# Mutational analysis of a minibinder against a cytochrome c domain

The target was a cytochrome c domain-containing protein.

Target sequence: MSGFATLCGRLAGAGVLAGLLLSSGPAGADAVALGRQVFLEQAEPRCGACHTLADAGTTGQVGPVLDELKPDAGRVKAAVQNGIGVMPAFEDLTPEQVEAVSAYVAAVAGKAR

Starting binder, 86 residues: DDEMLQQIENIYRLKKSALEDLVKETARRSPRKGRRLDESLREFERFYREFQREERRLRRRRGSRRGRRRLYRRMLAAIADHFGFF

Predicted structure:
Amino acid sequence: MSGFATLCGRLAGAGVLAGLLLSSGPAGADAVALGRQVFLEQAEPRCGACHTLADAGTTGQVGPVLDELKPDAGRVKAAVQNGIGVMPAFEDLTPEQVEAVSAYVAAVAGKAR
Amino acid sequence: DDEMLQQIENIYRLKKSALEDLVKETARRSPRKGRRLDESLREFERFYREFQREERRLRRRRGSRRGRRRLYRRMLAAIADHFGFF
Repeated sequence: MSGFATLCGRLAGAGVLAGLLLSSGPAGADAVALGRQVFLEQAEPRCGACHTLADAGTTGQVGPVLDELKPDAGRVKAAVQNGIGVMPAFEDLTPEQVEAVSAYVAAVAGKAR
Repeated sequence: DDEMLQQIENIYRLKKSALEDLVKETARRSPRKGRRLDESLREFERFYREFQREERRLRRRRGSRRGRRRLYRRMLAAIADHFGFF
């Protein structure tokens, strides 16, 4: 067992194949960061004006407290795309923005601290 | 039962006030979206007035406690639905 052989294996062959599979992971973190930006700044009305979400630091009380509701991404997406009651459909958001905010809310609701 | 009615009245005041503020804030950036929210506010107000009328009608009847309790539960569910609690 040699530290040199382990280092070479990581640089040469198996690392490349594993690297290709693993490089998908960073895209999820970028989507969550985009989703937070959509939540705070890009949606109109601002999501935080209506919703409390601890990770975003918002305290809106018109809509449900998202930390208590804990919606999955599909439920968030449906609400954003179609509206529900007072919550309007967000027709001005791109599909990328919709996916990002849906993933963000689902990932962070009820998980802050 | 009187606790449920008080809860409904408290929720109405809080949600109405919050929605009024949201309408003003949204209208500053998008008058069209502000008007859409204002329509939702007016719908909520109409719905609450209908609830009040039915509550008063039932309160005047003898033995209406079960009917009033059902009305209160339906109203709480409808408020939750209107404000997206799903």

The target site consisted mainly of loops (Glu44 to Arg46, Gln61 to Pro64, Ile84 to Val86, and Asp92), together with the helical residues Ala49, Cys50 and Arg75. All structures and binding effects described here were computed, and none was measured.

Each trial mutated the template, meaning the best design up to that point. The first template was the starting three-helix minibinder, which could not be placed reliably on the target.

## Trial 1: Threonine 26 to serine and phenylalanine 83 to asparagine

Thr26 lay in binder helix 1 and Phe83 in helix 3, neither with assignable contacts. As far as predicted binding went, the pair of mutations was detrimental. The variant also lacked a reliable placement, and the two effects could not be separated.

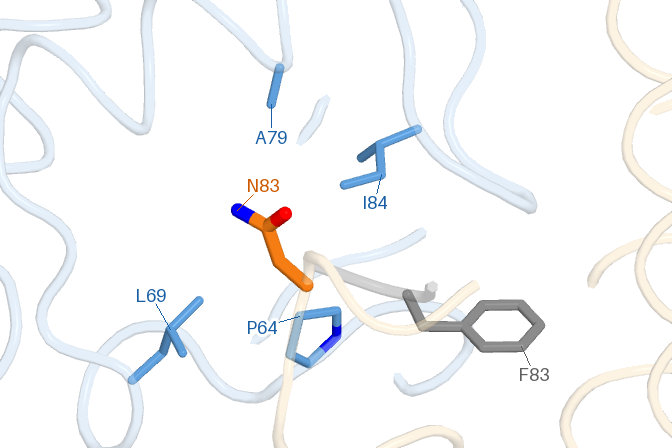
Phenylalanine 83 (gray) to asparagine (orange) with target Pro64, Leu69, Ala79 and Ile84 (blue), the old binder overlaid on the new pose. In every panel, a dashed line is a polar contact in that particular model; the text goes by what most predictions agree on, which may be fewer bonds.

## Trial 2: Aspartate 1 to serine and phenylalanine 86 to glutamine

These terminal binder residues had no defined partners. With both mutations in place, the binder was predicted to outperform the template and replaced it. It now adopted a defined pose, with Gln86 grazing target Arg75 and Ser1 making no persistent contact. Such sparse contacts did not explain the gain, and neither mutation could be credited alone.

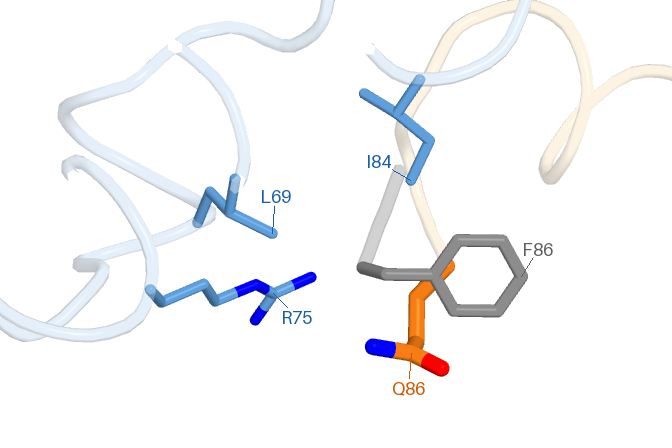
Phenylalanine 86 to glutamine, with target Leu69, Arg75 and Ile84.

## Trial 3: Threonine 26 to isoleucine

Binder Thr26 rested against target Glu44 and Pro45. With isoleucine, the binder was expected to bind less avidly. Its placement became uncertain, possibly because the larger side chain did not fit against this target loop.

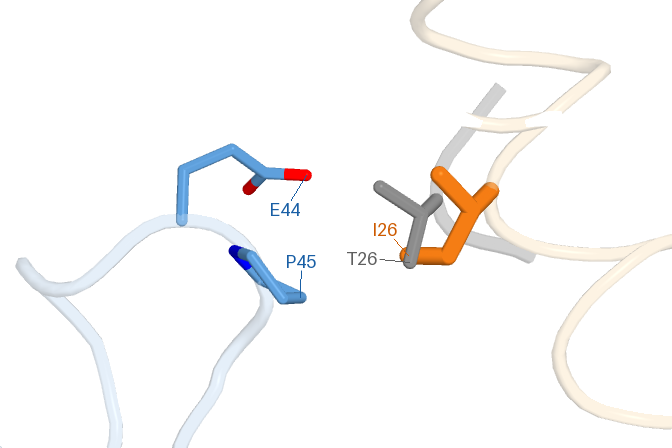
Threonine 26 to isoleucine, with target Glu44 and Pro45.

## Trial 4: Phenylalanine 83 to glutamine

Binder Phe83 packed against target Val62 and Val86. When glutamine was assessed, the modelled binder underperformed the template. No dependable pose remained, suggesting that a polar amide could not replace an aromatic ring against the hydrophobic valines.

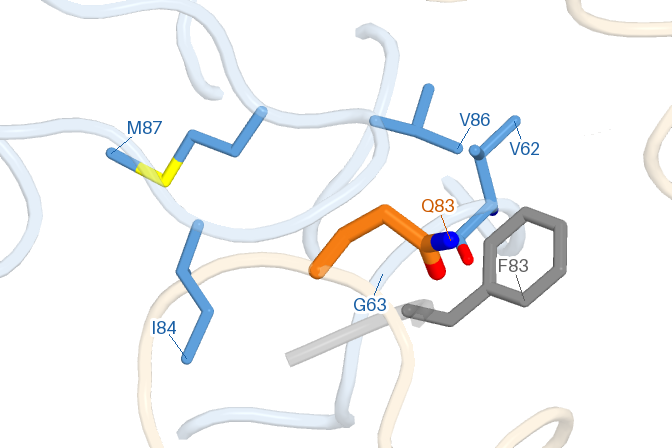
Phenylalanine 83 to glutamine, with target Val62, Gly63, Ile84, Val86 and Met87.

## Trial 5: Phenylalanine 83 to isoleucine

The binder ring contacting target Val62 and Val86 was exchanged for a branched aliphatic group. Judged against the template, isoleucine conferred diminished predicted binding. The pose was again unresolved, so hydrophobicity alone appeared insufficient, and the ring's size or flat shape probably mattered.

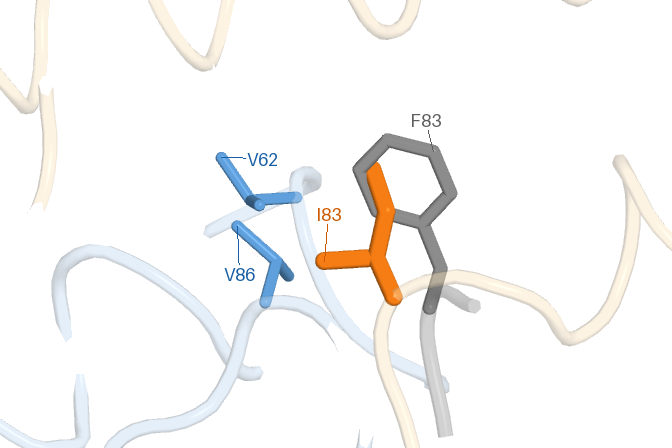
Phenylalanine 83 to isoleucine, overlaid on the earlier pose, with target Val62 and Val86.

## Trial 6: Glutamate 25 to lysine

Glu25, in binder helix 1, made only marginal contact with target Ala49. In terms of computed binding, lysine was detrimental. The variant had no settled position on the target. The old contact did not explain this, although repulsion from target Arg46 may have contributed.

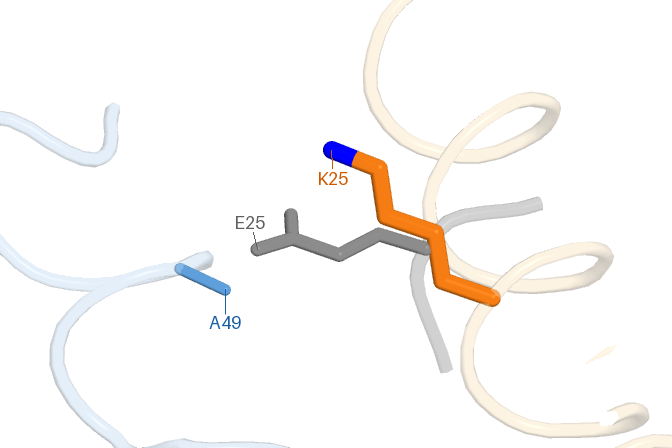
Glutamate 25 to lysine, with target Ala49.

## Trial 7: Phenylalanine 85 to leucine

Phe85, in the binder's C-terminal loop, lay against target Gly63 and Pro64. With leucine in place, the modelled binder outperformed the template, and the mutation was retained. Leu85 touched the same residues, so no new partner accounted for the gain. A smaller nonpolar group may have fitted this glycine–proline surface more easily.

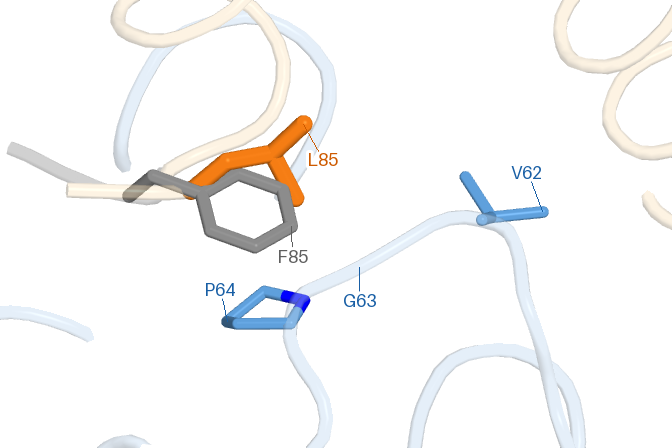
Phenylalanine 85 to leucine, with target Val62, Gly63 and Pro64.

## Trial 8: Serine 40 to tyrosine

Ser40, in binder helix 2, contacted target Val86. With tyrosine, the binder was predicted to bind less avidly. Tyr40 packed against target Gly85 and Val86 and hydrogen-bonded to the Gly85 backbone. The added contacts left the loss unexplained, though accommodating the bulky ring may have carried a cost.

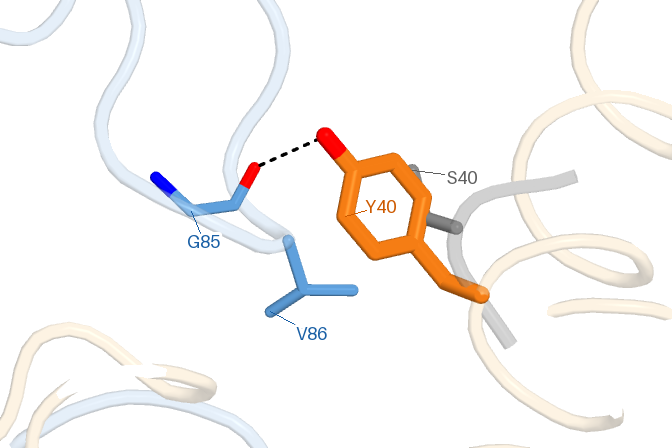
Serine 40 to tyrosine, with target Gly85 and Val86.

## Trial 9: Histidine 82 to leucine

His82, in binder helix 3, shared a main-chain hydrogen bond with target Val86. On assessment, the leucine variant was predicted to outperform the template and took its place. Leu82 preserved that bond and added packing against target Gly85 and Val86. A nonpolar side chain probably suited this patch better than the imidazole did.

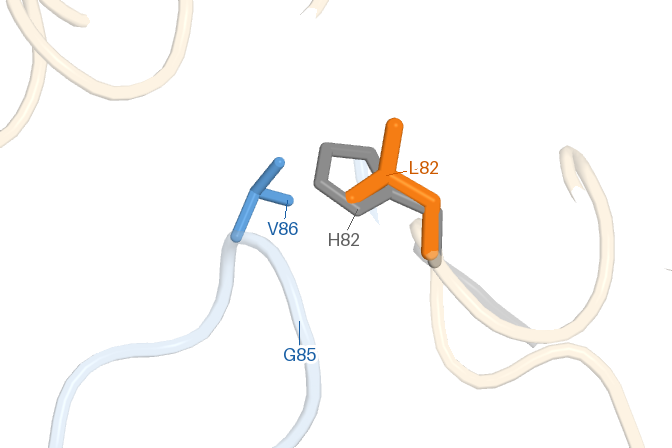
Histidine 82 to leucine, with target Gly85 and Val86.

## Trial 10: Arginine 29 to lysine

Arg29, in binder helix 1, formed a salt bridge with target Glu44 and lay against both that residue and the like-charged target Arg46. Relative to the template, lysine conferred diminished computed binding.

Lys29 kept the salt bridge and stayed near the charge of Arg46, but no longer packed against it. Binder Thr26, Leu37 and Leu82 lost contact with target Glu44, Pro45 and Gly85, respectively. These losses apparently outweighed new packing of binder Leu14 against target Gln61 and a salt bridge from binder Glu25 to target Arg46.

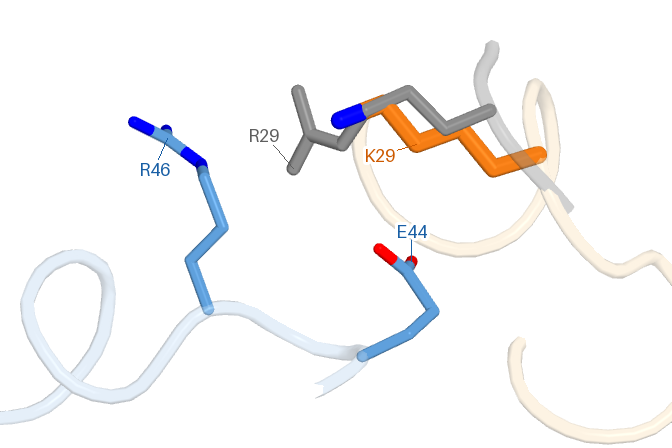
Arginine 29 to lysine, with target Glu44 and Arg46.

## Trial 11: Leucine 82 to phenylalanine

Binder Leu82 covered target Gly85 and Val86, with a main-chain hydrogen bond to the latter. As far as predicted binding went, phenylalanine was roughly neutral, and leucine was kept. Phe82 retained the Val86 interactions but not the Gly85 contact, while binder Leu19 gained packing against Val86 and binder Ser40 lost it. Either hydrophobic residue seemed adequate.

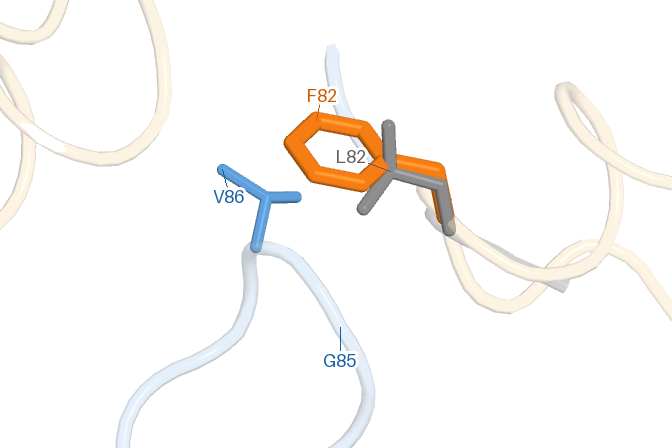
Leucine 82 to phenylalanine, with target Gly85 and Val86.

## Trial 12: Leucine 19 to lysine and arginine 29 to glutamine

In binder helix 1, Leu19 brushed target Val62 and Val86, and Arg29 engaged target Glu44 and Arg46. With both mutations in place, the modelled binder fell far below the template. It could no longer be positioned reliably. A charge beside the valines, removal of the salt bridge, or both could have been responsible.

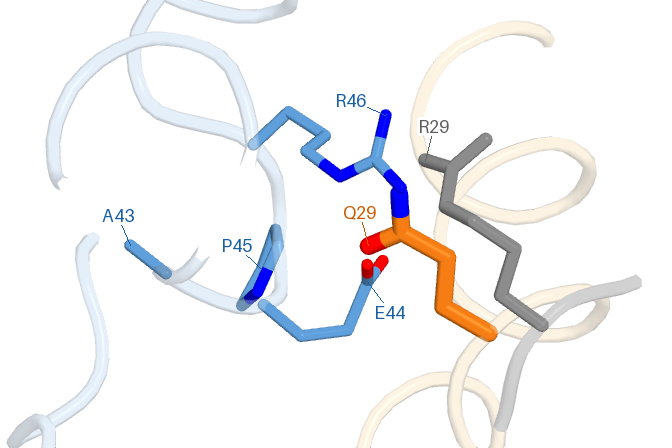
Arginine 29 to glutamine, overlaid on the earlier pose, with target Ala43, Glu44, Pro45 and Arg46.

## Trial 13: Phenylalanine 83 to lysine

Binder Phe83 still rested on target Val62 and Val86. With lysine, the binder was expected to bind far less avidly. No defined pose emerged, consistent with the cost of losing the ring and burying a charge against nonpolar side chains.

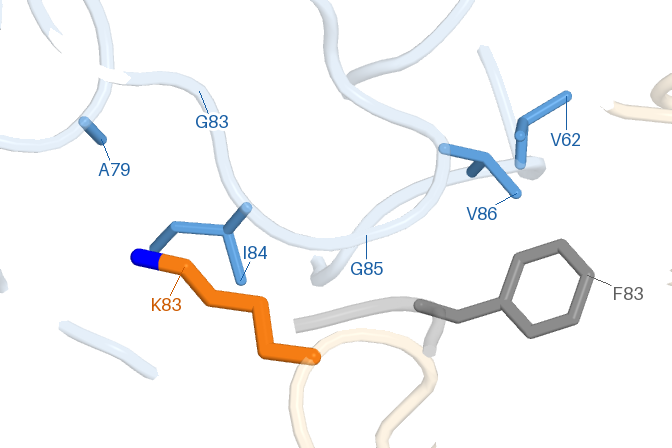
Phenylalanine 83 to lysine, overlaid on the earlier pose, with target Val62, Ala79 and Gly83 to Val86.

## Trial 14: Arginine 29 to histidine

Binder Arg29 paired with target Glu44 and lay alongside target Arg46. When histidine was assessed, the binder was predicted to underperform the template by a wide margin. His29 only grazed Glu44, and binder Thr26 and Leu37 lost their packing against the same target loop. Shorter and mostly uncharged, histidine probably could not anchor this region.

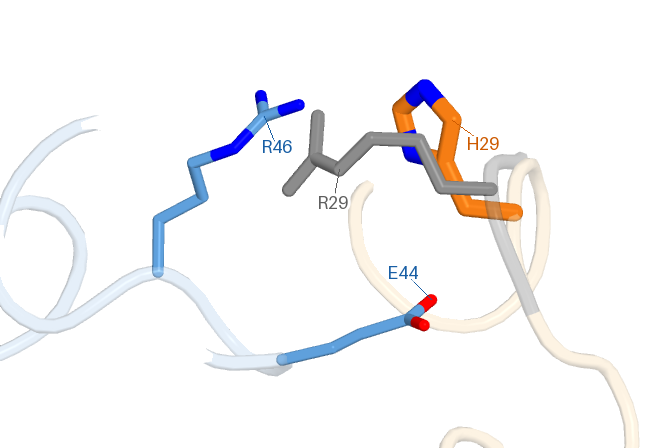
Arginine 29 to histidine, with target Glu44 and Arg46.

## Trial 15: Threonine 26 to valine

Binder Thr26 contacted target Glu44 and Pro45. Judged against the template, valine conferred essentially no change in predicted binding and was not adopted. Val26 touched only Pro45, with which binder Leu37 lost contact. Because valine resembles threonine in shape, compact size appeared to matter more than the hydroxyl group.

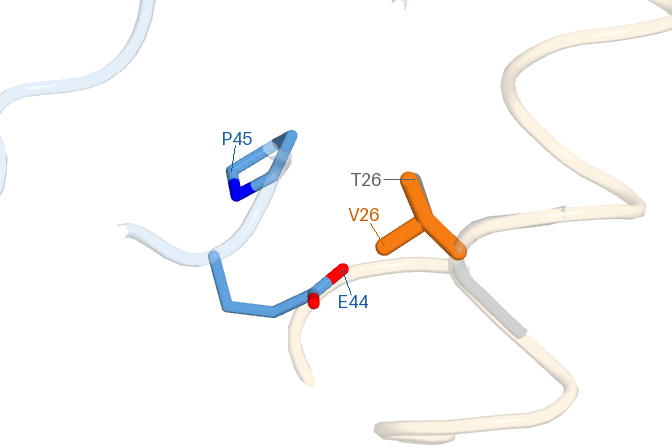
Threonine 26 to valine with target Glu44 and Pro45, the old binder overlaid on the new pose.

## Trial 16: Leucine 22 to alanine

Leu22, in binder helix 1, packed against target Ala49, Cys50 and Val62. For computed binding, alanine was strongly beneficial, and the variant became the template. Ala22 only skimmed those residues, while binder Leu19 now packed against target Val62. Removing bulk may have let the helix sit more comfortably on the target.

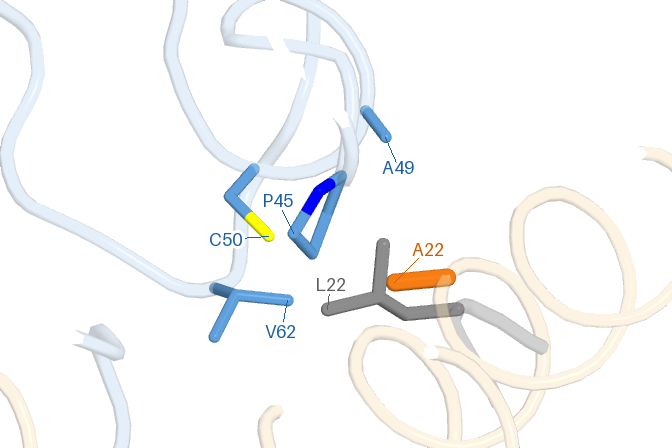
Leucine 22 to alanine, with target Pro45, Ala49, Cys50 and Val62.

## Trial 17: Arginine 29 to tryptophan and phenylalanine 83 to asparagine

Binder Arg29 met target Glu44 and Arg46, and binder Phe83 met target Val62 and Val86. With both mutations in place, the binder was predicted to perform far worse than the template. Its pose was unresolved, plausibly because the salt bridge and the valine packing were both removed, although their contributions could not be separated.

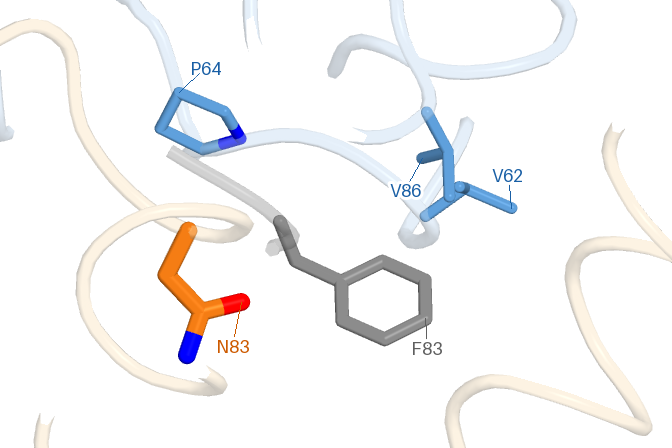
Phenylalanine 83 to asparagine, with target Val62, Pro64 and Val86.

## Trial 18: Leucine 14 to tyrosine

Leu14, in binder helix 1, scarcely reached target Gln61. With tyrosine, the binder was expected to bind much as before, and the template was unchanged. Tyr14 packed against Gln61 and hydrogen-bonded to it, perhaps merely replacing interactions with water.

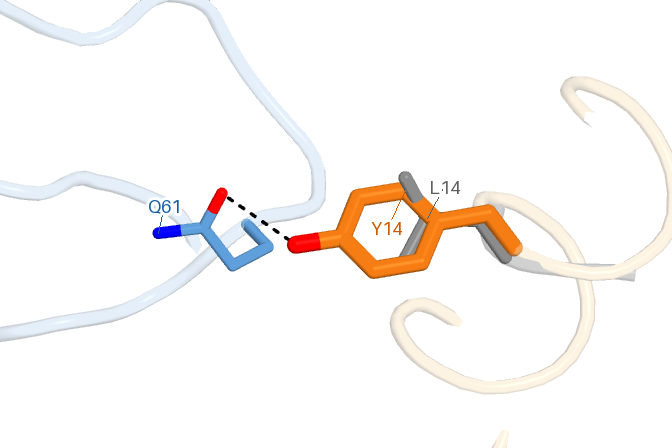
Leucine 14 to tyrosine, with target Gln61.

## Trial 19: Threonine 26 to glutamate

Binder Thr26 lay against target Glu44 and Pro45. Compared with the template, glutamate conferred greatly diminished predicted binding.

Glu26 contacted target Pro45, Arg46 and Ala49, forming a salt bridge with Arg46 and a hydrogen bond to its backbone, and binder Ala22 gained packing against Ala49. However, binder Arg29 lost its packing and salt bridge with target Glu44, and binder Arg32 lost its salt bridge with target Asp92. The longer, acidic side chain seemingly disrupted better interactions than it supplied.

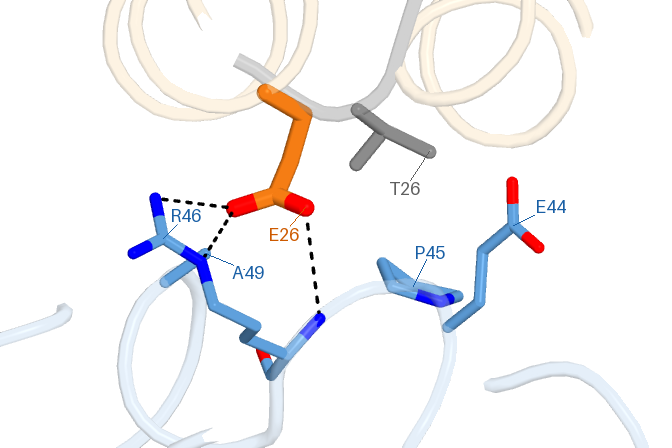
Threonine 26 to glutamate, with target Glu44, Pro45, Arg46 and Ala49.

## Final design

The best design arose in trial 16 and was predicted to bind far better than the starting sequence. It carried aspartate 1 to serine, leucine 22 to alanine, histidine 82 to leucine, phenylalanine 85 to leucine and phenylalanine 86 to glutamine.

Final sequence: SDEMLQQIENIYRLKKSALEDAVKETARRSPRKGRRLDESLREFERFYREFQREERRLRRRRGSRRGRRRLYRRMLAAIADLFGLQ

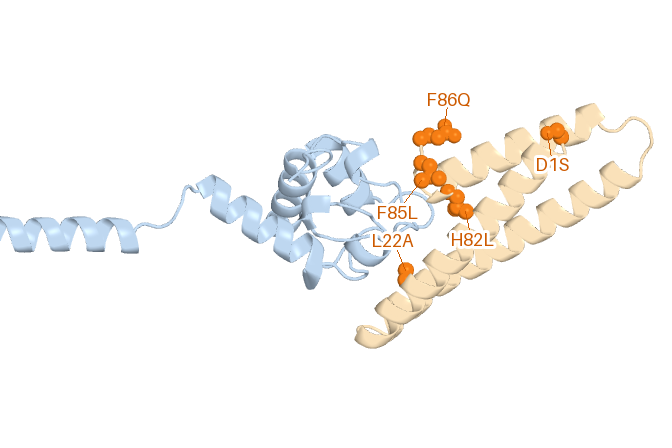
The final complex, with the target in pale blue, the binder in pale orange and side chains differing from the start as orange spheres.

## What the predictions favored

Against target Val62, Gly85 and Val86, the predictions favored a hydrophobic binder surface, with phenylalanine at position 83 and leucine or phenylalanine at 82, whose backbone bonded to Val86. Binder Ala18, Leu19 and Ser40 supplied further packing. Leucine was preferred to phenylalanine at binder position 85, beside target Pro64, and alanine was strongly preferred to leucine at 22.

At target Glu44 to Arg46, they favored arginine at binder position 29 and a compact threonine or valine at 26. Several untested binder residues completed the modelled interface: Arg32 and Lys33 paired with target Asp92, Lys33 also bonded to the target Glu44 backbone, Leu37 rested on target Pro45, and Lys15 bonded to the backbone of target Gln61 and Val62.

Within the binder, the predictions disfavored losing the ring at 83, replacing arginine at 29 even with lysine, reversing the charge at 25, and placing larger side chains at 26 or 40. Added hydrogen bonds and salt bridges were poor guides on their own, and fit to the existing interface appeared to matter more.